The surface this antibody Fv covers on the head decoration protein is mostly loop: a stretch near the N terminus, the segment around a short helix, and the C-terminal tail, with a tryptophan contributed by a neighbouring strand.

Target: MKDYGKAENINFLASSKYVSYTYQISDEDVTANEQGRKIVKAGTPYPANDATAIGIVFTDTDVTQGPQPGAVLVDAWILEARLPVALAAAAKTSLAAKSDIKFKQNV

Starting Fv: VH: QVQLVQSGAEVKKPGASVKVSCKASGYTYTKSATNWMRQAPGQGLEWMGWISDYNGATTYADKFQGRVTFTLDTSISTAYMELSRLRSDDTAVYYCARLNPDILVLAYWGQGTLVTVSS VL: DVVMTQSPLSLPVTLGQPASISCRSSQSLVDDDDENDLHWYLQKPGQSPQLLIYLASNRASGVPDRFSGSGSGTDFTLKISRVEAEDVGVYYCMQTLYSPATFGQGTKLEIK

The structures and all effects on binding are a prediction model's presumably reasonable guesses, not measurements. HC and LC mark the binder's heavy and light chains, and numbering runs sequentially along each chain, without an antibody scheme.

At the outset, HC CDR2 lies along target Glu80 to Ala86 and hydrogen bonds to the backbone there. The acidic LC CDR1 faces target Ser15 to Lys17, Trp77 and Lys104, while both CDR3 loops reach the tail. Each design is made from the baseline, the best so far, and compared with it.

The first design combines HC Tyr54→Leu/HC Asn55→Ser/LC Asp37→Gly. The tyrosine rests on target Arg82, Leu83 and Pro84. The asparagine bonds to the backbone of target Glu80 and Leu83 and touches Val85 and Ala86, and the aspartate pairs with target Lys104. Predicted binding is about unchanged, so the starting Fv remains the baseline. HC Leu54 still reaches target Arg82 and Pro84, HC Ser55 keeps only target Val85, and the salt bridge is gone. The contacts do not explain why these losses cost so little.

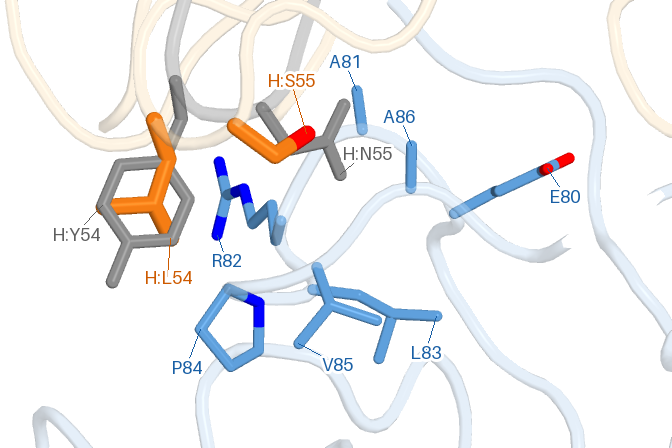
HC Tyr54→Leu/HC Asn55→Ser beside target Glu80 to Ala86, with old side chains in gray, new ones in orange and target residues in blue. Dashes in these pictures mark polar contacts in a single prediction; the text counts only contacts that most of the models share.

HC Lys31→Tyr replaces a CDR1 lysine that only grazes target Asn11 and Arg82. The swap is predicted to strengthen binding and joins the baseline. The tyrosine itself just brushes target Arg82, while a backbone hydrogen bond appears between LC Leu97 and target Gln105. Removing a positive charge near the arginine may be part of the benefit.

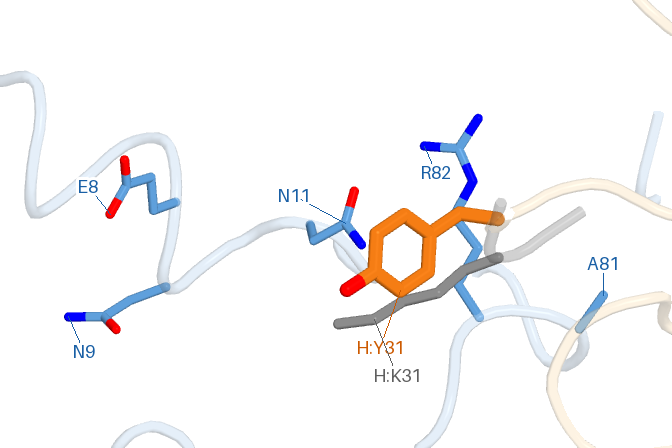
HC Lys31→Tyr near target Glu8, Asn9, Asn11, Ala81 and Arg82.

Next comes HC Tyr31→Leu/LC Leu97→Gln/LC Ser99→Leu. The tyrosine has its light contact with target Arg82, LC Leu97 lies against target Trp77 and Lys104, and both LC residues hydrogen bond to target Gln105. Together the swaps weaken predicted binding and are dropped. HC Leu31 makes a backbone bond to target Arg82, but LC Gln97 hardly reaches the target, and LC Leu99 meets target Gln105 without bonding. Lost cover on target Trp77 and lost bonds to Gln105 are plausible causes, though no single swap can be blamed.

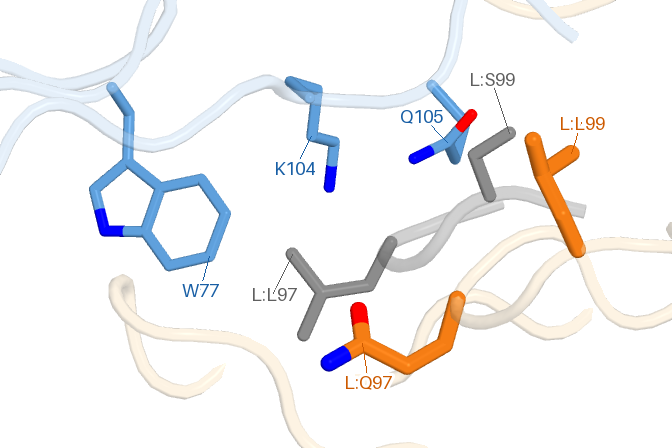
LC Leu97→Gln/LC Ser99→Leu with target Trp77, Lys104 and Gln105.

HC Pro101→Tyr changes a CDR3 residue that has no lasting contact with the target. Binding is predicted to weaken, and the proline stays. The new ring reaches target Arg82, but LC Tyr98 comes off target Trp77, so the local gain may not repay the adjustment elsewhere.

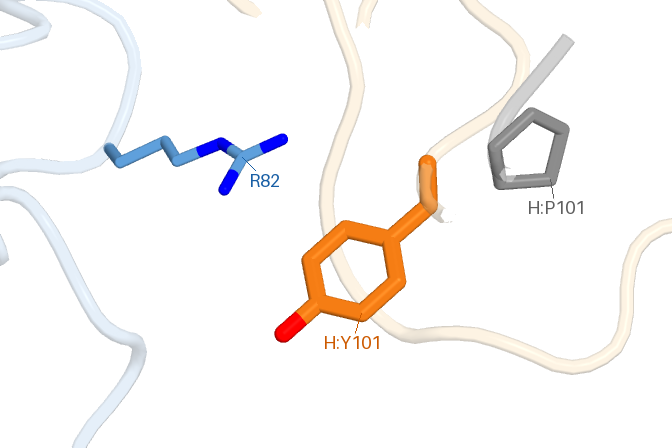
HC Pro101→Tyr next to target Arg82.

In HC Ser52→Tyr, the serine being replaced sits against target Ala81 and hydrogen bonds to its backbone. This is predicted to weaken binding severely. The complex can no longer be placed with confidence, leaving no new contacts to interpret. The ring is probably too large for the space.

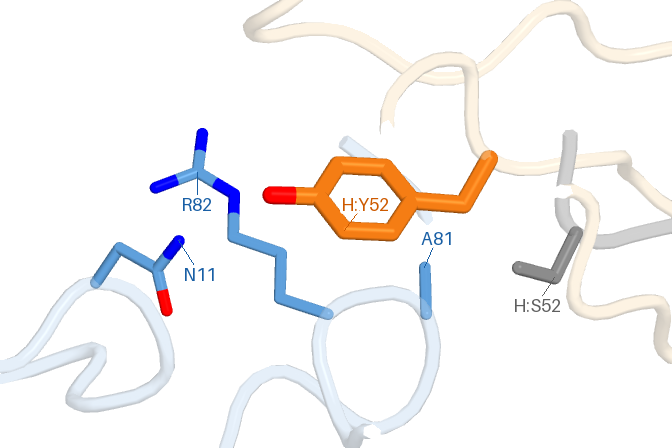
HC Ser52→Tyr with target Asn11, Ala81 and Arg82.

The design HC Thr28→Ser/LC Asp31→Phe/LC Tyr98→Glu alters three loops. The threonine makes no regular contact, the aspartate forms a salt bridge with target Lys104, and the tyrosine leans on target Trp77. Predicted binding strengthens, and all three swaps are carried forward. Only LC Phe31 holds a steady contact, spreading over target Ala14, Ser15, Trp77 and Lys104. Elsewhere HC Asn35 gains a bond to the backbone of target Asn106, while LC Asp32 and LC Asp33 give up some contacts. A phenyl ring should suit an indole and a lysine's aliphatic stem, but its contribution is not isolated.

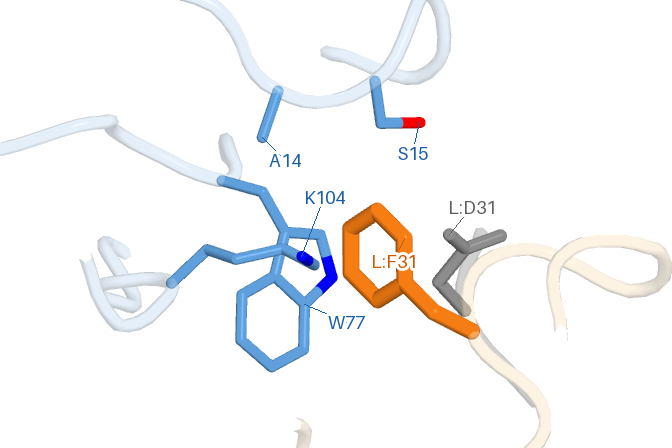
LC Asp31→Phe among target Ala14, Ser15, Trp77 and Lys104.

HC Pro101→Tyr is tried on this baseline, where the proline's backbone bonds to target Arg82. Here the swap is predicted to strengthen binding, and it is kept. The ring lies against target Leu79 and Arg82, and the residue hydrogen bonds to target Asn106. HC Tyr31 gains a backbone bond to target Arg82, although LC CDR1 loses salt bridges to target Lys17 and Lys104. The intervening swaps seem to have shifted the fit so that both ring and hydroxyl find partners, which would explain why the same swap fared differently before.

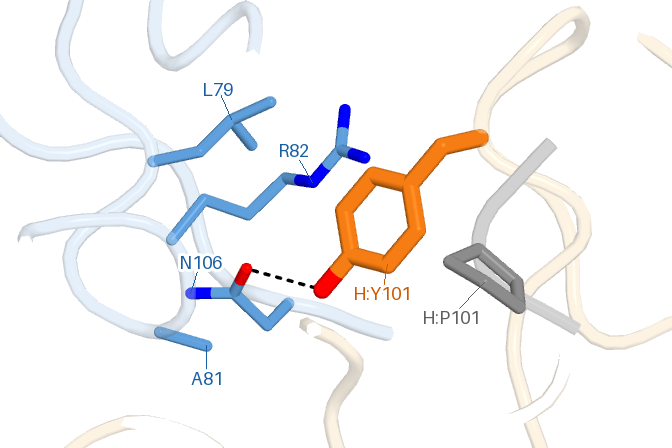
HC Pro101→Tyr with target Leu79, Ala81, Arg82 and Asn106.

LC Asp32→Tyr replaces a residue that hydrogen bonds to target Ser15 and Trp77 and, through its backbone, to target Lys17. The prediction is a sharp weakening of binding, so the aspartate is retained. Tyrosine touches the same residues but makes none of those bonds, and HC Tyr31 and HC Asn35 lose their bonds too. Bulk apparently cannot stand in for this small polar network.

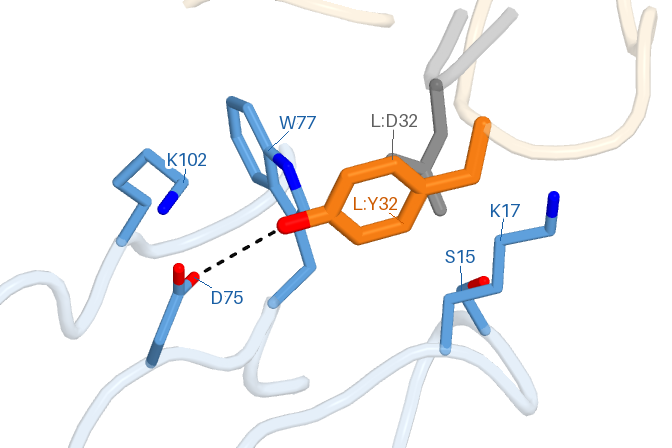
LC Asp32→Tyr near target Ser15, Lys17 and Trp77.

HC Thr58→Arg falls at a CDR2 position with no steady hold on the target. Computed binding stays about level, and the baseline stands. The arginine finds no partner either, which probably explains why the added charge matters little.

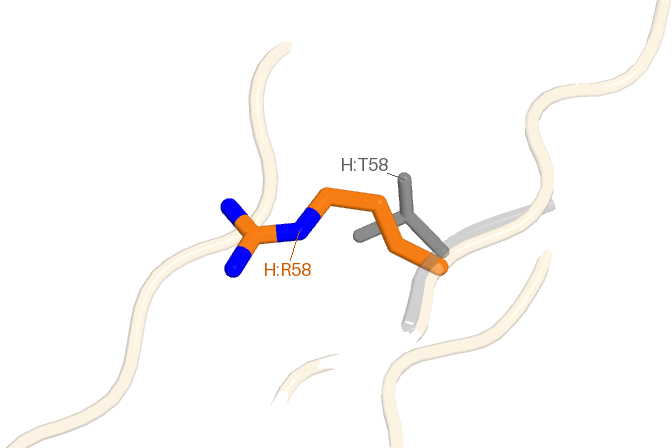
HC Thr58→Arg, with no target residue near enough to draw.

LC Asn36→Thr changes a CDR1 residue that also sits clear of the target. It makes no real difference to predicted binding and is not adopted. The threonine likewise stays out of contact.

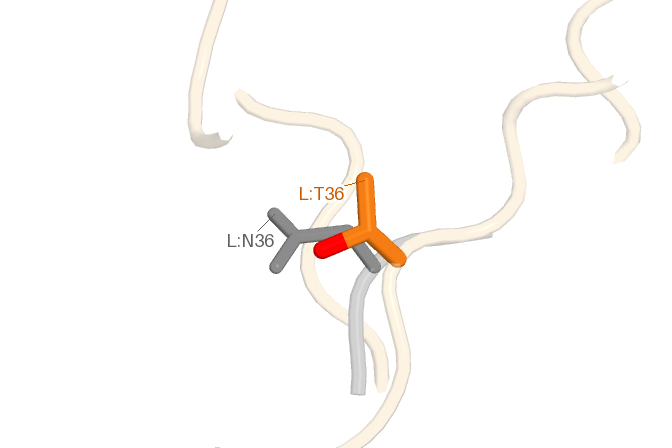
LC Asn36→Thr, with no target residue in drawing range.

HC Asn35→Asp acts at the target's tail, where the asparagine bonds to the backbone of Asn106 and touches Val107. Binding is expected to weaken greatly, and the swap is discarded. Aspartate still touches target Val107, but the backbone bond goes, as does the bond from HC Trp50 to target Gln105. The shape is nearly unchanged, so the likely trouble is exchanging a hydrogen bond donor for a negative charge near the end of the target chain.

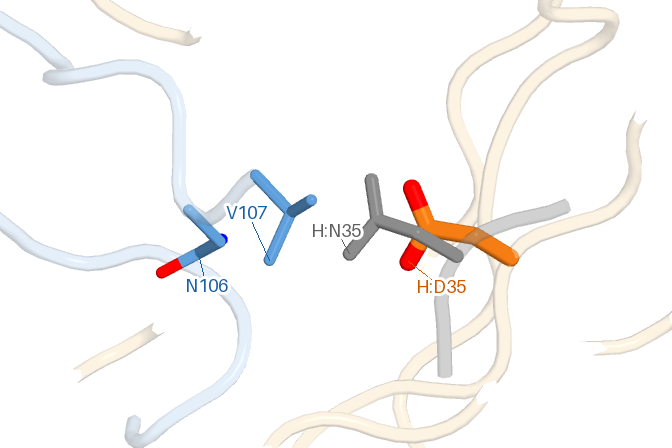
HC Asn35→Asp beside target Asn106 and Val107.

HC Asn35→Val puts a nonpolar side chain in place of the same amide at target Asn106 and Val107. This is predicted to weaken binding, though less than aspartate does, and asparagine stays. Valine keeps the target Val107 contact, but HC Trp50 and HC Tyr101 lose their bonds to the tail. Taken together, the two swaps suggest that losing the donor is costly and adding a charge costs more.

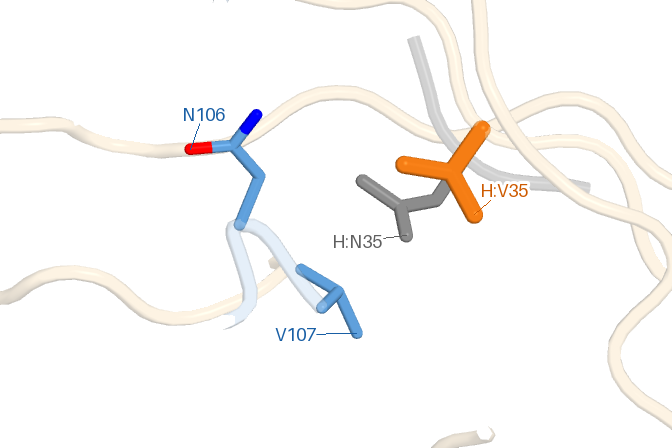
HC Asn35→Val beside target Asn106 and Val107.

HC Ser52→Ile returns to the serine bonded to the backbone of target Ala81. Modelled binding weakens drastically, leaving the baseline as it is. Isoleucine contacts target Glu80 and Ala81 without the hydrogen bond, and its neighbours loosen: HC Tyr54 leaves target Arg82, and HC Asn55 loses its bond to target Glu80. As with tyrosine, a larger side chain probably keeps the loop from seating.

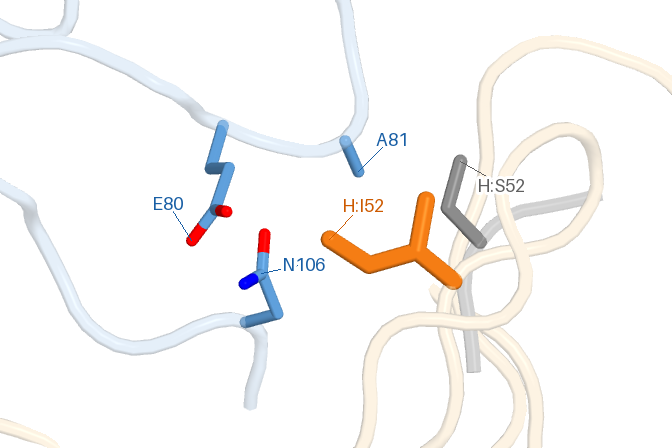
HC Ser52→Ile with target Glu80, Ala81 and Asn106.

LC Asp32→Lys reverses the charge of the residue bonded to target Ser15, Lys17 and Trp77. It is predicted to weaken binding by a wide margin and is set aside. The lysine merely rests against target Lys17, and across the interface HC Tyr101 loses target Leu79 and Asn106. Repulsion between the lysines may contribute, but neutral tyrosine fares badly here too, which points to the missing hydrogen bonds or the extra size.

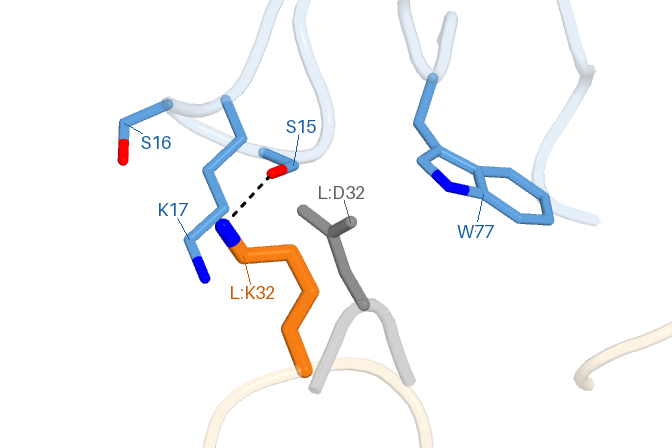
LC Asp32→Lys near target Ser15, Ser16, Lys17 and Trp77.

HC Val105→Ala trims a CDR3 residue with no persistent target contact. The model predicts stronger binding, and this becomes the baseline. Alanine makes no contact either, while HC Leu104 comes off target Leu79 and LC Phe31 off target Ser15. The contacts do not account for the gain, though an effect on the loop's own conformation is possible.

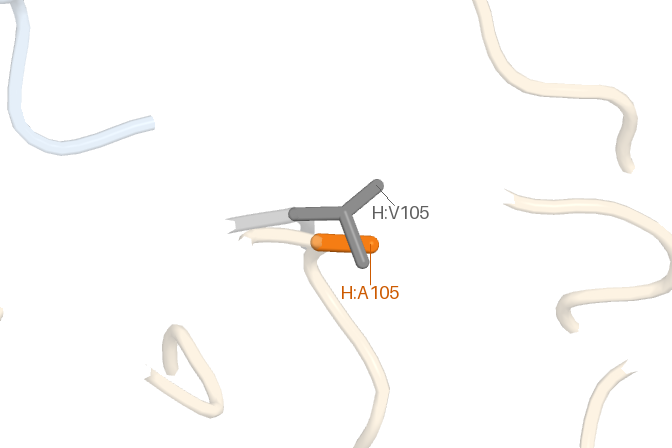
HC Val105→Ala, with no target residue close enough to show.

HC Tyr27→Lys replaces a CDR1 aromatic that does not regularly meet the target. Predicted binding is essentially the same, and the tyrosine is kept. The lysine gains no steady partner, and HC Tyr31 loses its contacts with target Ile10 and Arg82 at little apparent cost.

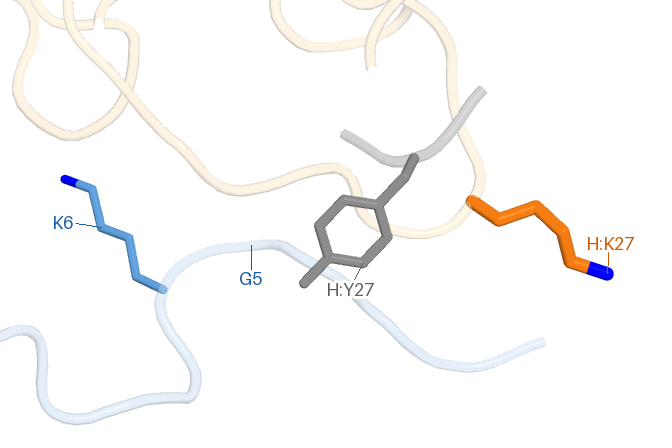
HC Tyr27→Lys with target Gly5 and Lys6.

HC Asn55→Ser, now on its own, shortens the residue that bonds to the backbone of target Glu80 and Leu83 and touches Val85 and Ala86. Binding is predicted neither to strengthen nor to weaken appreciably, so the baseline holds. Serine retains only target Val85, but HC Trp50 picks up target Glu80 and HC Ala57 picks up target Ala86, perhaps in compensation. This agrees with the first design.

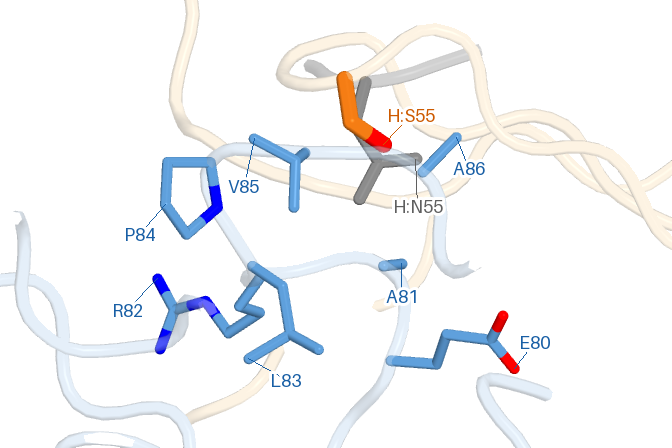
HC Asn55→Ser along target Glu80 to Ala86.

LC Asp32→Ser removes the carboxylate from a residue that now bonds to target Ser15 and meets target Lys17 through packing and a backbone bond. The swap weakens predicted binding and is not kept. Serine preserves the bond to target Ser15 but loses Lys17. Being small and polar may be why it costs less than tyrosine or lysine did on the previous baseline.

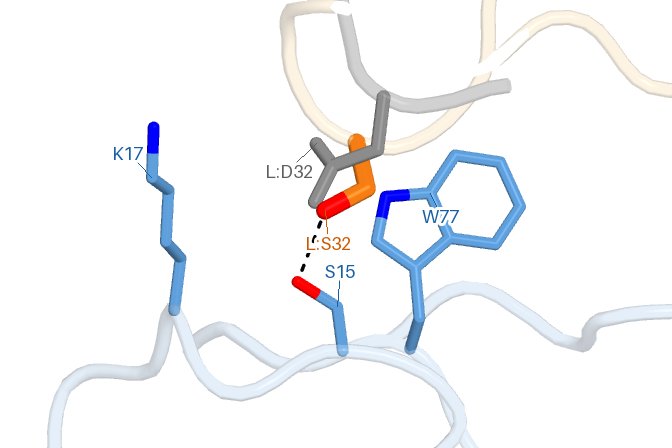
LC Asp32→Ser with target Ser15, Lys17 and Trp77.

The best design overall is therefore the baseline reached with HC Val105→Ala. It carries HC Thr28→Ser/HC Lys31→Tyr/HC Pro101→Tyr/HC Val105→Ala/LC Asp31→Phe/LC Tyr98→Glu. Together these are predicted to strengthen binding greatly over the start, and the interface is modelled with confidence.

Final Fv: VH: QVQLVQSGAEVKKPGASVKVSCKASGYSYTYSATNWMRQAPGQGLEWMGWISDYNGATTYADKFQGRVTFTLDTSISTAYMELSRLRSDDTAVYYCARLNYDILALAYWGQGTLVTVSS VL: DVVMTQSPLSLPVTLGQPASISCRSSQSLVFDDDENDLHWYLQKPGQSPQLLIYLASNRASGVPDRFSGSGSGTDFTLKISRVEAEDVGVYYCMQTLESPATFGQGTKLEIK

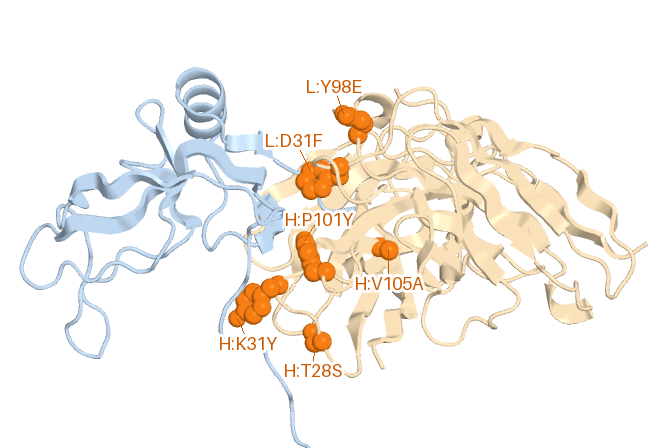
The whole final complex, with the target in pale blue, the binder in pale orange and side chains that differ from the start as orange spheres.

Against this target, the predictions favor three compact polar residues: HC Ser52 at the backbone of target Ala81, a neutral donor in HC Asn35 at the backbone of target Asn106, and LC Asp32 at target Ser15 and Lys17. Every replacement tried at these positions weakens predicted binding. The changes most worth avoiding are bulk at HC 52, an acid at HC 35, and a large aromatic or basic side chain at LC 32.

Around those anchors, the favored designs use aromatics. They have tyrosine instead of lysine at HC 31, near target Arg82, and phenylalanine at LC 31 over target Trp77 and Lys104, though the latter was only introduced alongside other swaps. HC Tyr101 helps in the setting where it reaches target Leu79 and Asn106 as well as Arg82, and alanine is preferred to valine at nearby HC 105. LC Leu97 and LC Ser99 are probably best left alone, on the evidence of one combined design. HC 55 accepts serine despite the lost hydrogen bonds, and the swaps tried at HC 27, HC 58 and LC 36, all without steady target contact, offer no predicted gain.